Mutations in a nanobody designed against a putative cro-like protein

The starting design was a 126-residue nanobody modelled with its three CDR loops and part of its framework against a mostly helical face of a putative cro-like protein from Lactobacillaceae. All structures and binding effects described here came from computation rather than measurement.

Target: MKKEINLALIRERRLKRGFSNEDMAKSLGLASSDKYFRREHGIYKFQASELPALSKKLGIPLEKFFI

Starting nanobody: QVQLVESGGGLVQAGDSLRLSCAASGRTPDDYVMGWFRQALGKEREFVAVIEWISGNTYYTDSVKGRFTISRDNAKNTVYLQMNSLKPEDTAVYYCARKDLPPPGSGNVRNTPWYWGQGTQVTVSS

Here is the predicted structure of the unmutated complex.
């Protein structure tokens, strides 16, 4: 059974912490804000290598990302 | 129930412009992203352009940057895609799409699906 990332949780925490899509892109090493936008809205999947930085930036333990 | 109705597709020549419209009907959420994907014959559906409704921020796939412009009419719950300098590679069925967003600070962390229109054909001949 494939585990899915809770994108709504990620968006809620990003907004609560006041981070822009550009802030998130920089933290994950993405070239532009639209690449982060695509991930947060399920247009493109977060890569496994990006999850530790995402966890650190948002203060969400890795296991809490998954539904 | 949300319905998304695309219009404005057609047959044009390379270098021409075309404007797509998508009207949303039914219940309108407080915030959403809305825009366009496309699917060429034999290929997977790809992201083209979206607008985040409240912020007005826009996002484009690389191959259309500088040629396509997404815009909106809030009163009509309608998005437009102005497609300039069309190429044969832009030939595809263009789908309107919307993803509803929970209000910020609501504590609502339920994922929401993308809703899709039925598509409008754009064909660009050389």
């Amino acid at each position: 059974m494939k585990k899915e990332i809770n994108l709504a949780l990620i968006r809620e925490r990003r907004l609560k912490r006041g981070f822009s899509n550009e802030d998130m892109a920089k933290s994950l090493g993405l070239a532009s804000s639209d690449k982060y936008f695509r991930r947060e809205h399920g247009i493109y999947k977060f890569q496994a290598s990006e999850l530790p930085a995402l966890s650190k930036k948002l203060g969400i333990p890795l296991e809490k990302f998954f539904i | 129930q949300v319905q998304l109705v695309e219009s404005g597709g057609g047959l044009v020549q390379a270098g021409d412009s075309l404007r797509l419209s998508c009207a949303a009907s039914g219940r309108t959420p407080d915030d959403y992203v809305m825009g366009w994907f496309r699917q060429a014959l034999g290929k997977e559906r790809e992201f083209v352009a979206v607008i985040e409704w409240i912020s007005g921020n826009t996002y484009y796939t690389d191959s259309v940057k500088g040629r396509f412009t997404i815009s909106r009419d809030n009163a009509k719950n309608t998005v437009y895609l102005q497609m300039n300098s069309l190429k044969p590679e832009d030939t595809a069925v263009y789908y309107c799409a919307r993803k509803d967003l929970p209000p910020p600070g609501s504590g609502n962390v339920r994922n929401t699906p993308w809703y899709w229109g039925q598509g409008t054909q754009v064909t660009v001949s050389s």

Residues are numbered sequentially along each chain, not by an antibody scheme. The binder's Val33, Val50 and Tyr59 gathered around target Phe37, while its framework residues Phe37 and Phe47 covered target Ile43. In CDR3, Lys99, Leu101 and Trp114 met target His41, and Val109 and Asn111 lay along the target's N-terminal stretch. Salt bridges joined binder Asp31 to target Arg11 and binder Lys65 to target Asp34. Each variant was made from, and compared with, the best design so far, called the baseline.

The first variant, D30G with P104G, was predicted to bind about as well as the start. Binder position 30 made no steady target contact with either residue. Pro104 had rested against target Leu15, whereas glycine only grazed Leu15 and Glu12, suggesting that this contact contributed little. Neither mutation was kept.

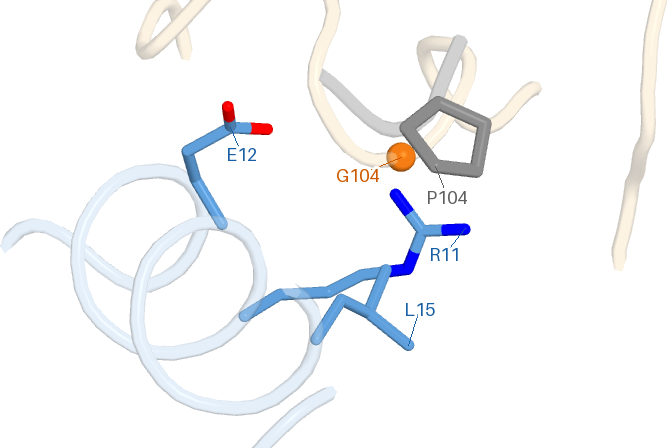
P104G is shown near target Arg11, Glu12 and Leu15, with the old side chain in gray, the new in orange and target residues in blue. Here and below, any dashes link polar atoms that lie close in one sampled model; the text follows the consensus of the predictions, so the two can differ.

Y59Q with W114T was computed to be unfavorable. Binder Tyr59 had hydrogen-bonded to target Asn21 and lain against Asp34 and Phe37, while binder Trp114 had bonded to the backbone of target His41 and covered Ile43. The variant could not be placed reliably on the target. Removing two aromatic side chains plausibly cost buried surface, but their shares could not be separated.

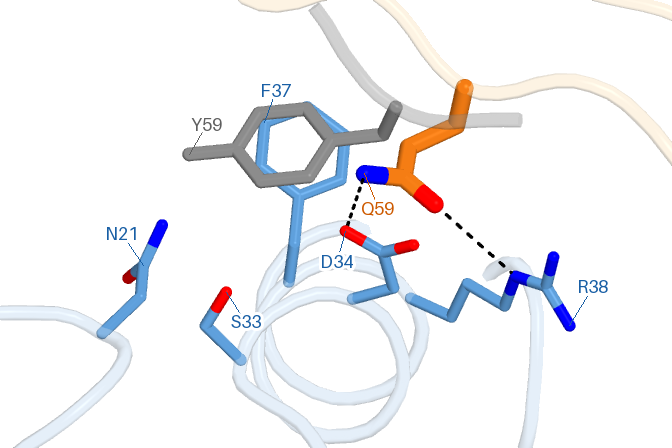
Y59Q is shown with target Asn21, Asp34, Phe37 and Arg38.

V109T left predicted binding essentially unchanged and was not retained. Threonine, branched like valine and similar in size, touched the same target residues, Ala8, Leu9 and Glu12. The site apparently tolerated a hydroxyl without rewarding it.

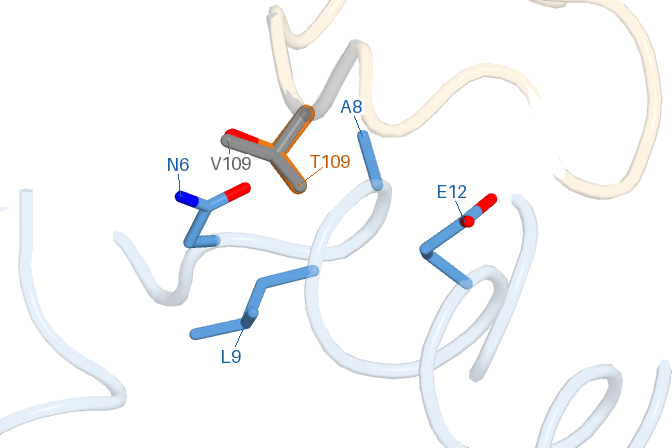
V109T is shown beside target Asn6, Ala8, Leu9 and Glu12.

Combining P29L and W114Y was computed to be neutral, so the baseline stood. Binder residue 29 had no steady contact before or after. Tyr114 preserved the hydrogen bond to the backbone of target His41 but lost the contact with Ile43, and binder Val33 gained one with His41. Another aromatic hydrogen-bond donor thus seemed able to stand in for tryptophan.

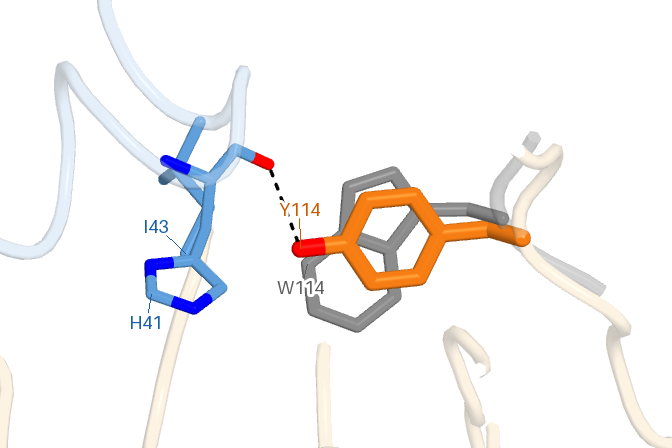
W114Y is shown with target His41 and Ile43.

V50K brought a large predicted loss. Binder Val50 had sat against target Phe37, and the lysine variant gave no dependable model of the complex. A long, charged side chain probably fitted poorly in this nonpolar spot, where it would have had to shed water.

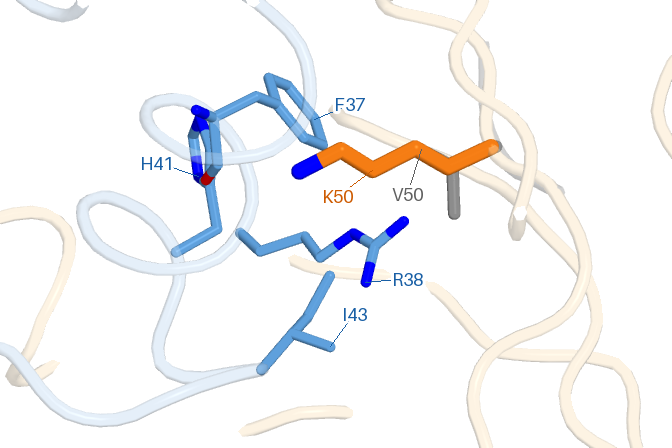
V50K is laid onto the earlier design's pose, among target Phe37, Arg38, His41 and Ile43.

E52L with N111G made little predicted difference and was set aside. Binder Glu52 had only brushed target Arg11, whereas leucine settled against target Phe37. Glycine gave up the hydrogen bonds from Asn111 to the target backbone at Ile5, Leu7 and Ala8. Elsewhere, binder Asp62 gained a salt bridge to target Lys35, while binder Asp31 lost its bridge to Arg11 and Lys99 its contact with His41. Gains may have offset losses, so the result did not show that Asn111 was dispensable.

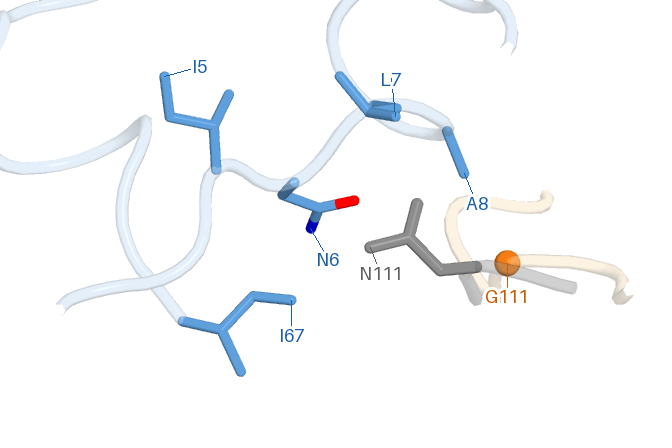
N111G is shown along target Ile5 to Ala8, with Ile67.

The variant carrying Y59V and G105S was predicted to bind better and became the baseline. Valine gave up the hydrogen bond to target Asn21 but touched Arg38 as well as Asp34 and Phe37. Binder position 105 still had no steady contact. Binder Glu52 gained a salt bridge to target Arg11, binder Val33 reached His41, and binder Asp62 no longer lay close to the like-charged Asp34, although the backbone bond from binder Pro102 to Arg11 disappeared. The smaller side chain may have let the surfaces settle more comfortably, but neither mutation was tested alone.

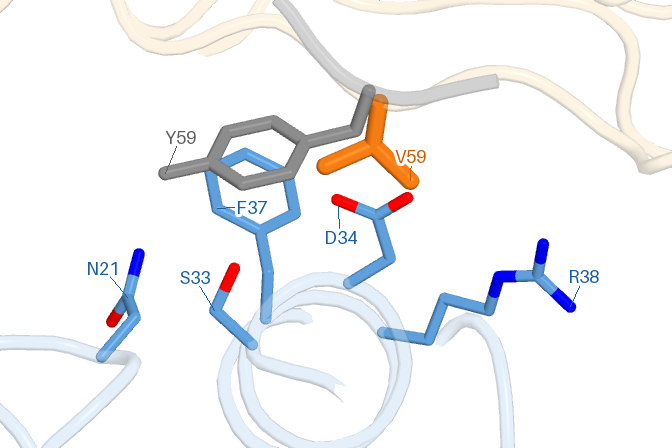
Y59V is shown with target Asn21, Asp34, Phe37 and Arg38.

V33S together with L101K was expected to hurt. Serine replaced the packing of Val33 against target Phe37 and His41 with a hydrogen bond to His41. Lysine, like Leu101, lay against target Arg11 and His41, but it put a positive charge beside the arginine, whose salt bridge with binder Glu52 was lost. Repulsion, reduced nonpolar contact or both could have been responsible.

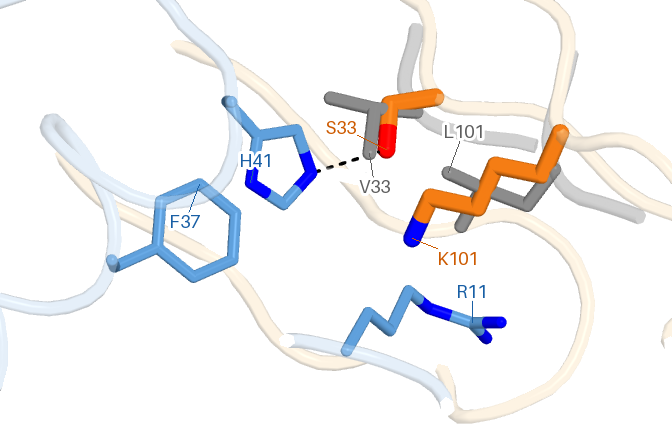
L101K and V33S are shown with target Arg11, Phe37 and His41.

On its own, E52D was computed to be unfavorable. Aspartate still touched target Phe37 but, being one methylene shorter, no longer bridged to Arg11. The salt bridge from binder Lys65 to target Asp34 also went, while binder Pro102 regained its backbone bond to Arg11. Keeping the charge without the reach was apparently insufficient.

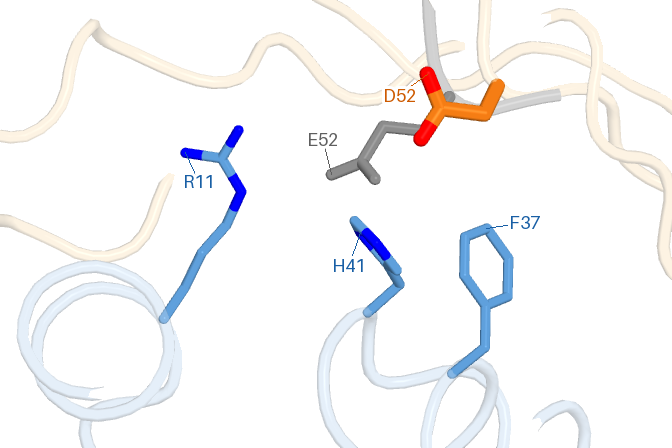
E52D is shown near target Arg11, Phe37 and His41.

With N57S and N111R, the nanobody was predicted to bind far worse. Binder Asn57 had only skimmed target Asn21 and Phe37, but Asn111 had hydrogen-bonded to target Glu4 and the backbone of Ile5, Leu7 and Ala8. No reliable arrangement emerged for the variant. Arginine was the likelier cause, since its bulk could crowd a site where a compact amide had fitted and glycine had been tolerated in another pairing.

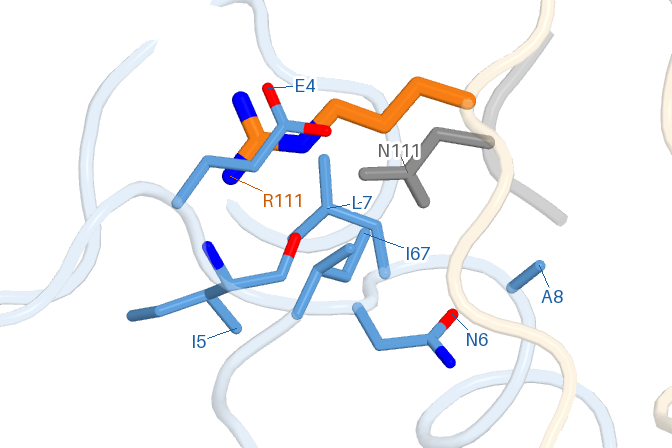
N111R is laid onto the earlier design's pose, beside target Glu4 to Ala8 and Ile67.

E52Q was expected neither to help nor to hurt and was not carried forward. Glutamine kept the contact with target Phe37. Target Arg11 lost its salt bridges to binder positions 52 and 31 but regained the bond to the Pro102 backbone. Taken with the aspartate and leucine variants, this suggested that side-chain size and packing mattered more than charge at position 52.

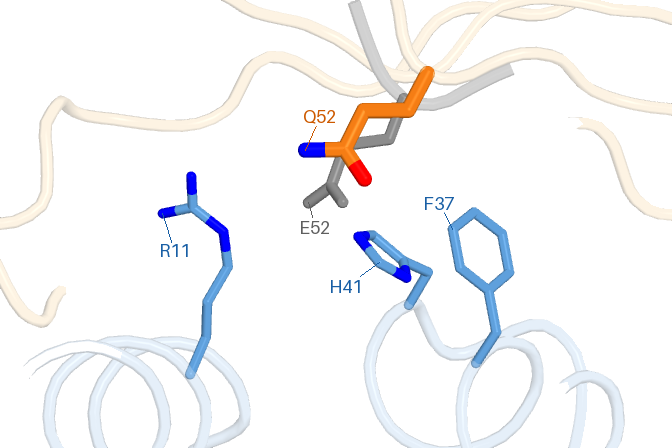
E52Q is shown with target Arg11, Phe37 and His41.

N57K produced a predicted gain and joined the baseline. Where asparagine had hardly reached the target, lysine formed a salt bridge with target Asp34 and lay against Phe37, although binder Val109 lost contact with Ala8. Lysine probably suited this spot because its hydrocarbon stem could cover the ring while its charged tip met the acid.

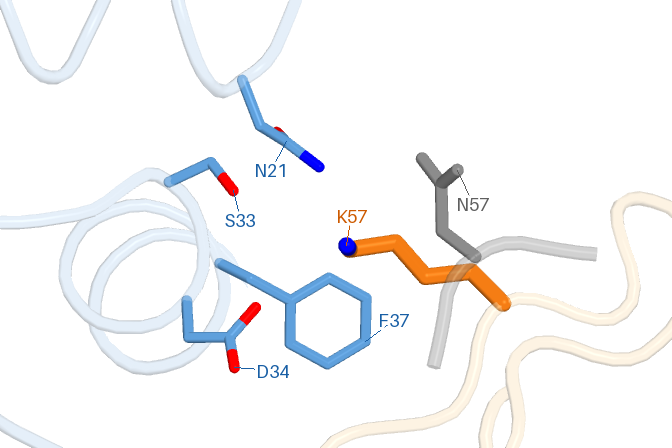
N57K is shown with target Asn21, Ser33, Asp34 and Phe37.

Pairing E52Q with L101K was computed to be strongly unfavorable. In the baseline, binder Glu52 had touched target Phe37, and Leu101 had lain against target Arg11 and His41. The variant's placement was too uncertain to assign contacts. Because E52Q alone had been neutral on the previous baseline, suspicion fell on a lysine beside Arg11, perhaps made worse by removing a nearby negative charge.

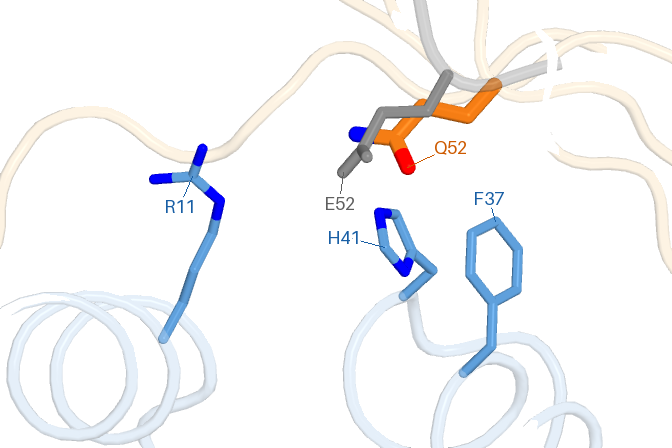
E52Q, from the variant also carrying L101K, is shown with target Arg11, Phe37 and His41.

V109P was expected to help and was carried forward. Proline kept the backbone hydrogen bond to target Asn6 and the contacts with Leu9 and Glu12, and it restored packing against Ala8. Nearby, binder Ser106 gained a hydrogen bond to target Glu12, while binder Pro104 left Leu15. Proline restricts the backbone and may have held CDR3 in a shape matching this helix.

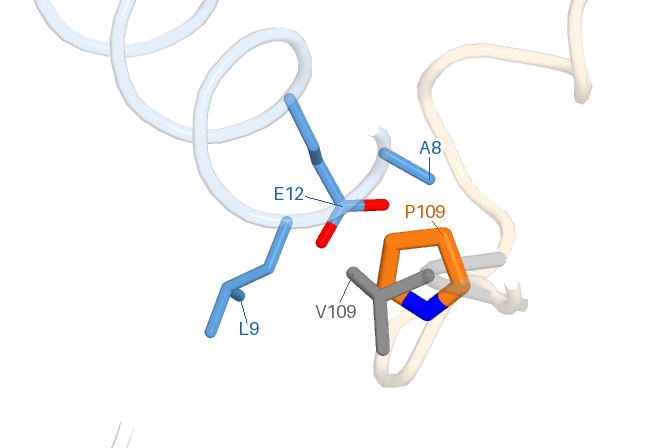
V109P is shown against target Ala8, Leu9 and Glu12.

L101I with P109H gave a predicted loss. Isoleucine retained the contacts with target Arg11 and His41. Histidine added a hydrogen bond to target Glu12 but no longer touched Ala8. Among other shifts, binder Glu52 gained a bond to His41, while binder Asp31 lost its salt bridge to Arg11 and Ser106 its bond to Glu12. Losing proline's fit was a plausible cause, though isoleucine could also have contributed.

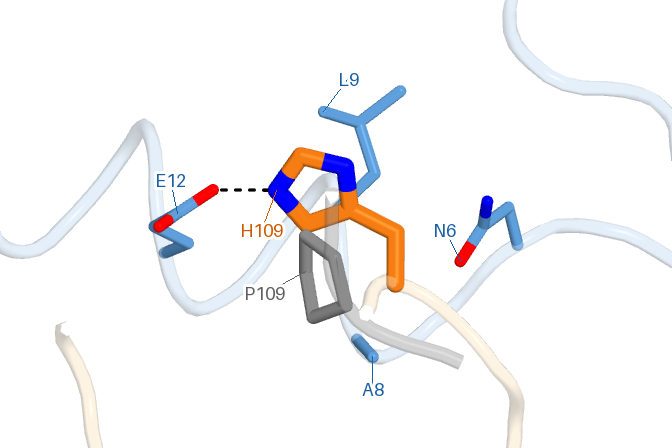
P109H is shown with target Asn6, Ala8, Leu9 and Glu12.

The S106E and W114P variant was predicted to bind worse. Neither new residue held a steady target contact, so the bond from Ser106 to target Glu12 went, along with the hold of Trp114 on the His41 backbone and Ile43. Binder Lys99 switched from packing against His41 to bonding with its backbone. As with threonine earlier, the result was consistent with a preference for an aromatic donor at 114, though both variants carried a second mutation.

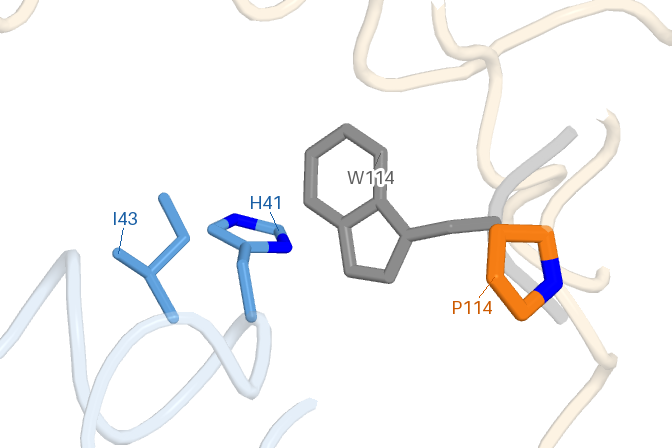
W114P is shown near target His41 and Ile43.

L101Y with T112E was computed to be favorable, and both entered the baseline. Tyrosine kept leucine's contacts with target Arg11 and His41, reached Ala8, and hydrogen-bonded to His41 and the backbone of Glu40. Binder position 112 had no steady contact in either form. Binder Val50, Glu52 and Lys99 gained contacts with target Ile43, His41 and Leu7, respectively, while binder Val33 parted from Phe37 and Ser106 from Glu12. A ring tipped with a hydroxyl appeared to suit this partly polar site.

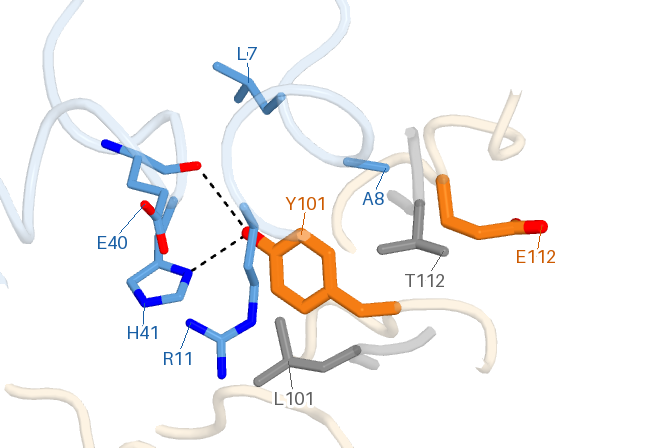
L101Y and T112E are shown with target Leu7, Ala8, Arg11, Glu40 and His41.

The reversion Y101L, with Glu112 left in place, was expected to hurt and was not kept. Leucine still touched target Arg11 and His41 but lost Ala8 and the tyrosine's hydrogen bonds. Contacts from binder Glu52 to target His41, Lys99 to Leu7 and Asn111 to Ile67 also disappeared. This isolated a predicted benefit of Tyr101, leaving any contribution from Glu112 unresolved.

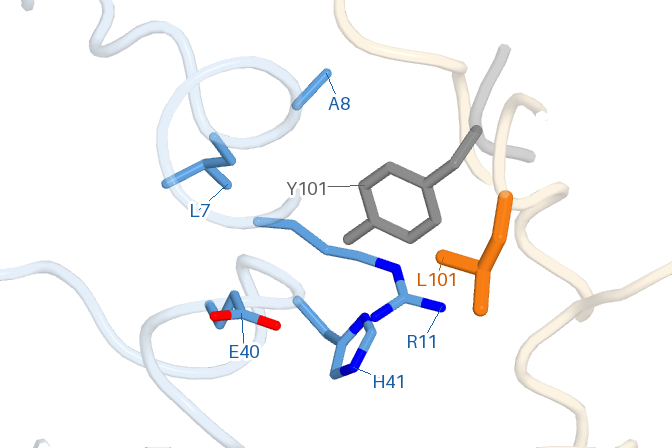
Y101L is shown with target Leu7, Ala8, Arg11, Glu40 and His41.

The best design overall carried N57K, Y59V, L101Y, G105S, V109P and T112E. It was predicted to bind far better than the start, and its interface was modelled with confidence.

Final nanobody: QVQLVESGGGLVQAGDSLRLSCAASGRTPDDYVMGWFRQALGKEREFVAVIEWISGKTVYTDSVKGRFTISRDNAKNTVYLQMNSLKPEDTAVYYCARKDYPPPSSGNPRNEPWYWGQGTQVTVSS

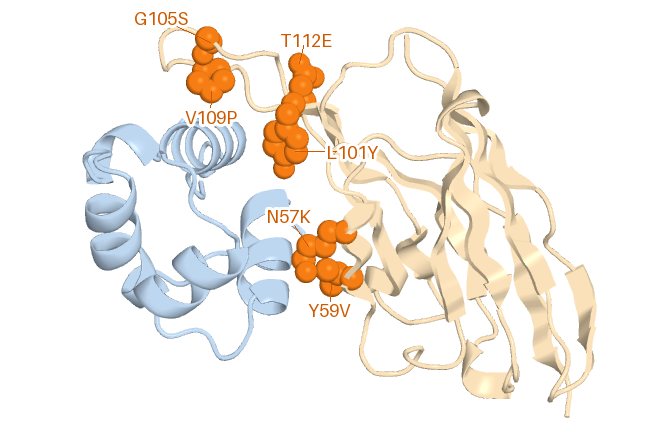
The whole final complex is shown with the target in pale blue, the binder in pale orange and the side chains that differ from the start as orange spheres.

Taken together, the predictions favored nonpolar cover for target Phe37 and Ile43, bordered by well-placed polar groups. Binder Val50 and Val59 and the framework phenylalanines supplied that cover, with Lys57 lying against target Phe37 and pairing with Asp34. Around target Arg11 and His41, the preferred binder residues were tyrosine at 101, glutamate or glutamine at 52, and an aromatic hydrogen-bond donor at 114. Along the target's N-terminal stretch, the models favored proline at 109 and retained a compact asparagine at 111 that bonded to the target backbone.

The predictions argued most directly against lysine at binder position 50 and the shorter aspartate at 52. With less certainty, because the mutations came in pairs, they also disfavored a positive charge at 101 beside target Arg11, a bulky arginine at 111, histidine in place of Pro109, and loss of the aromatic ring at 114.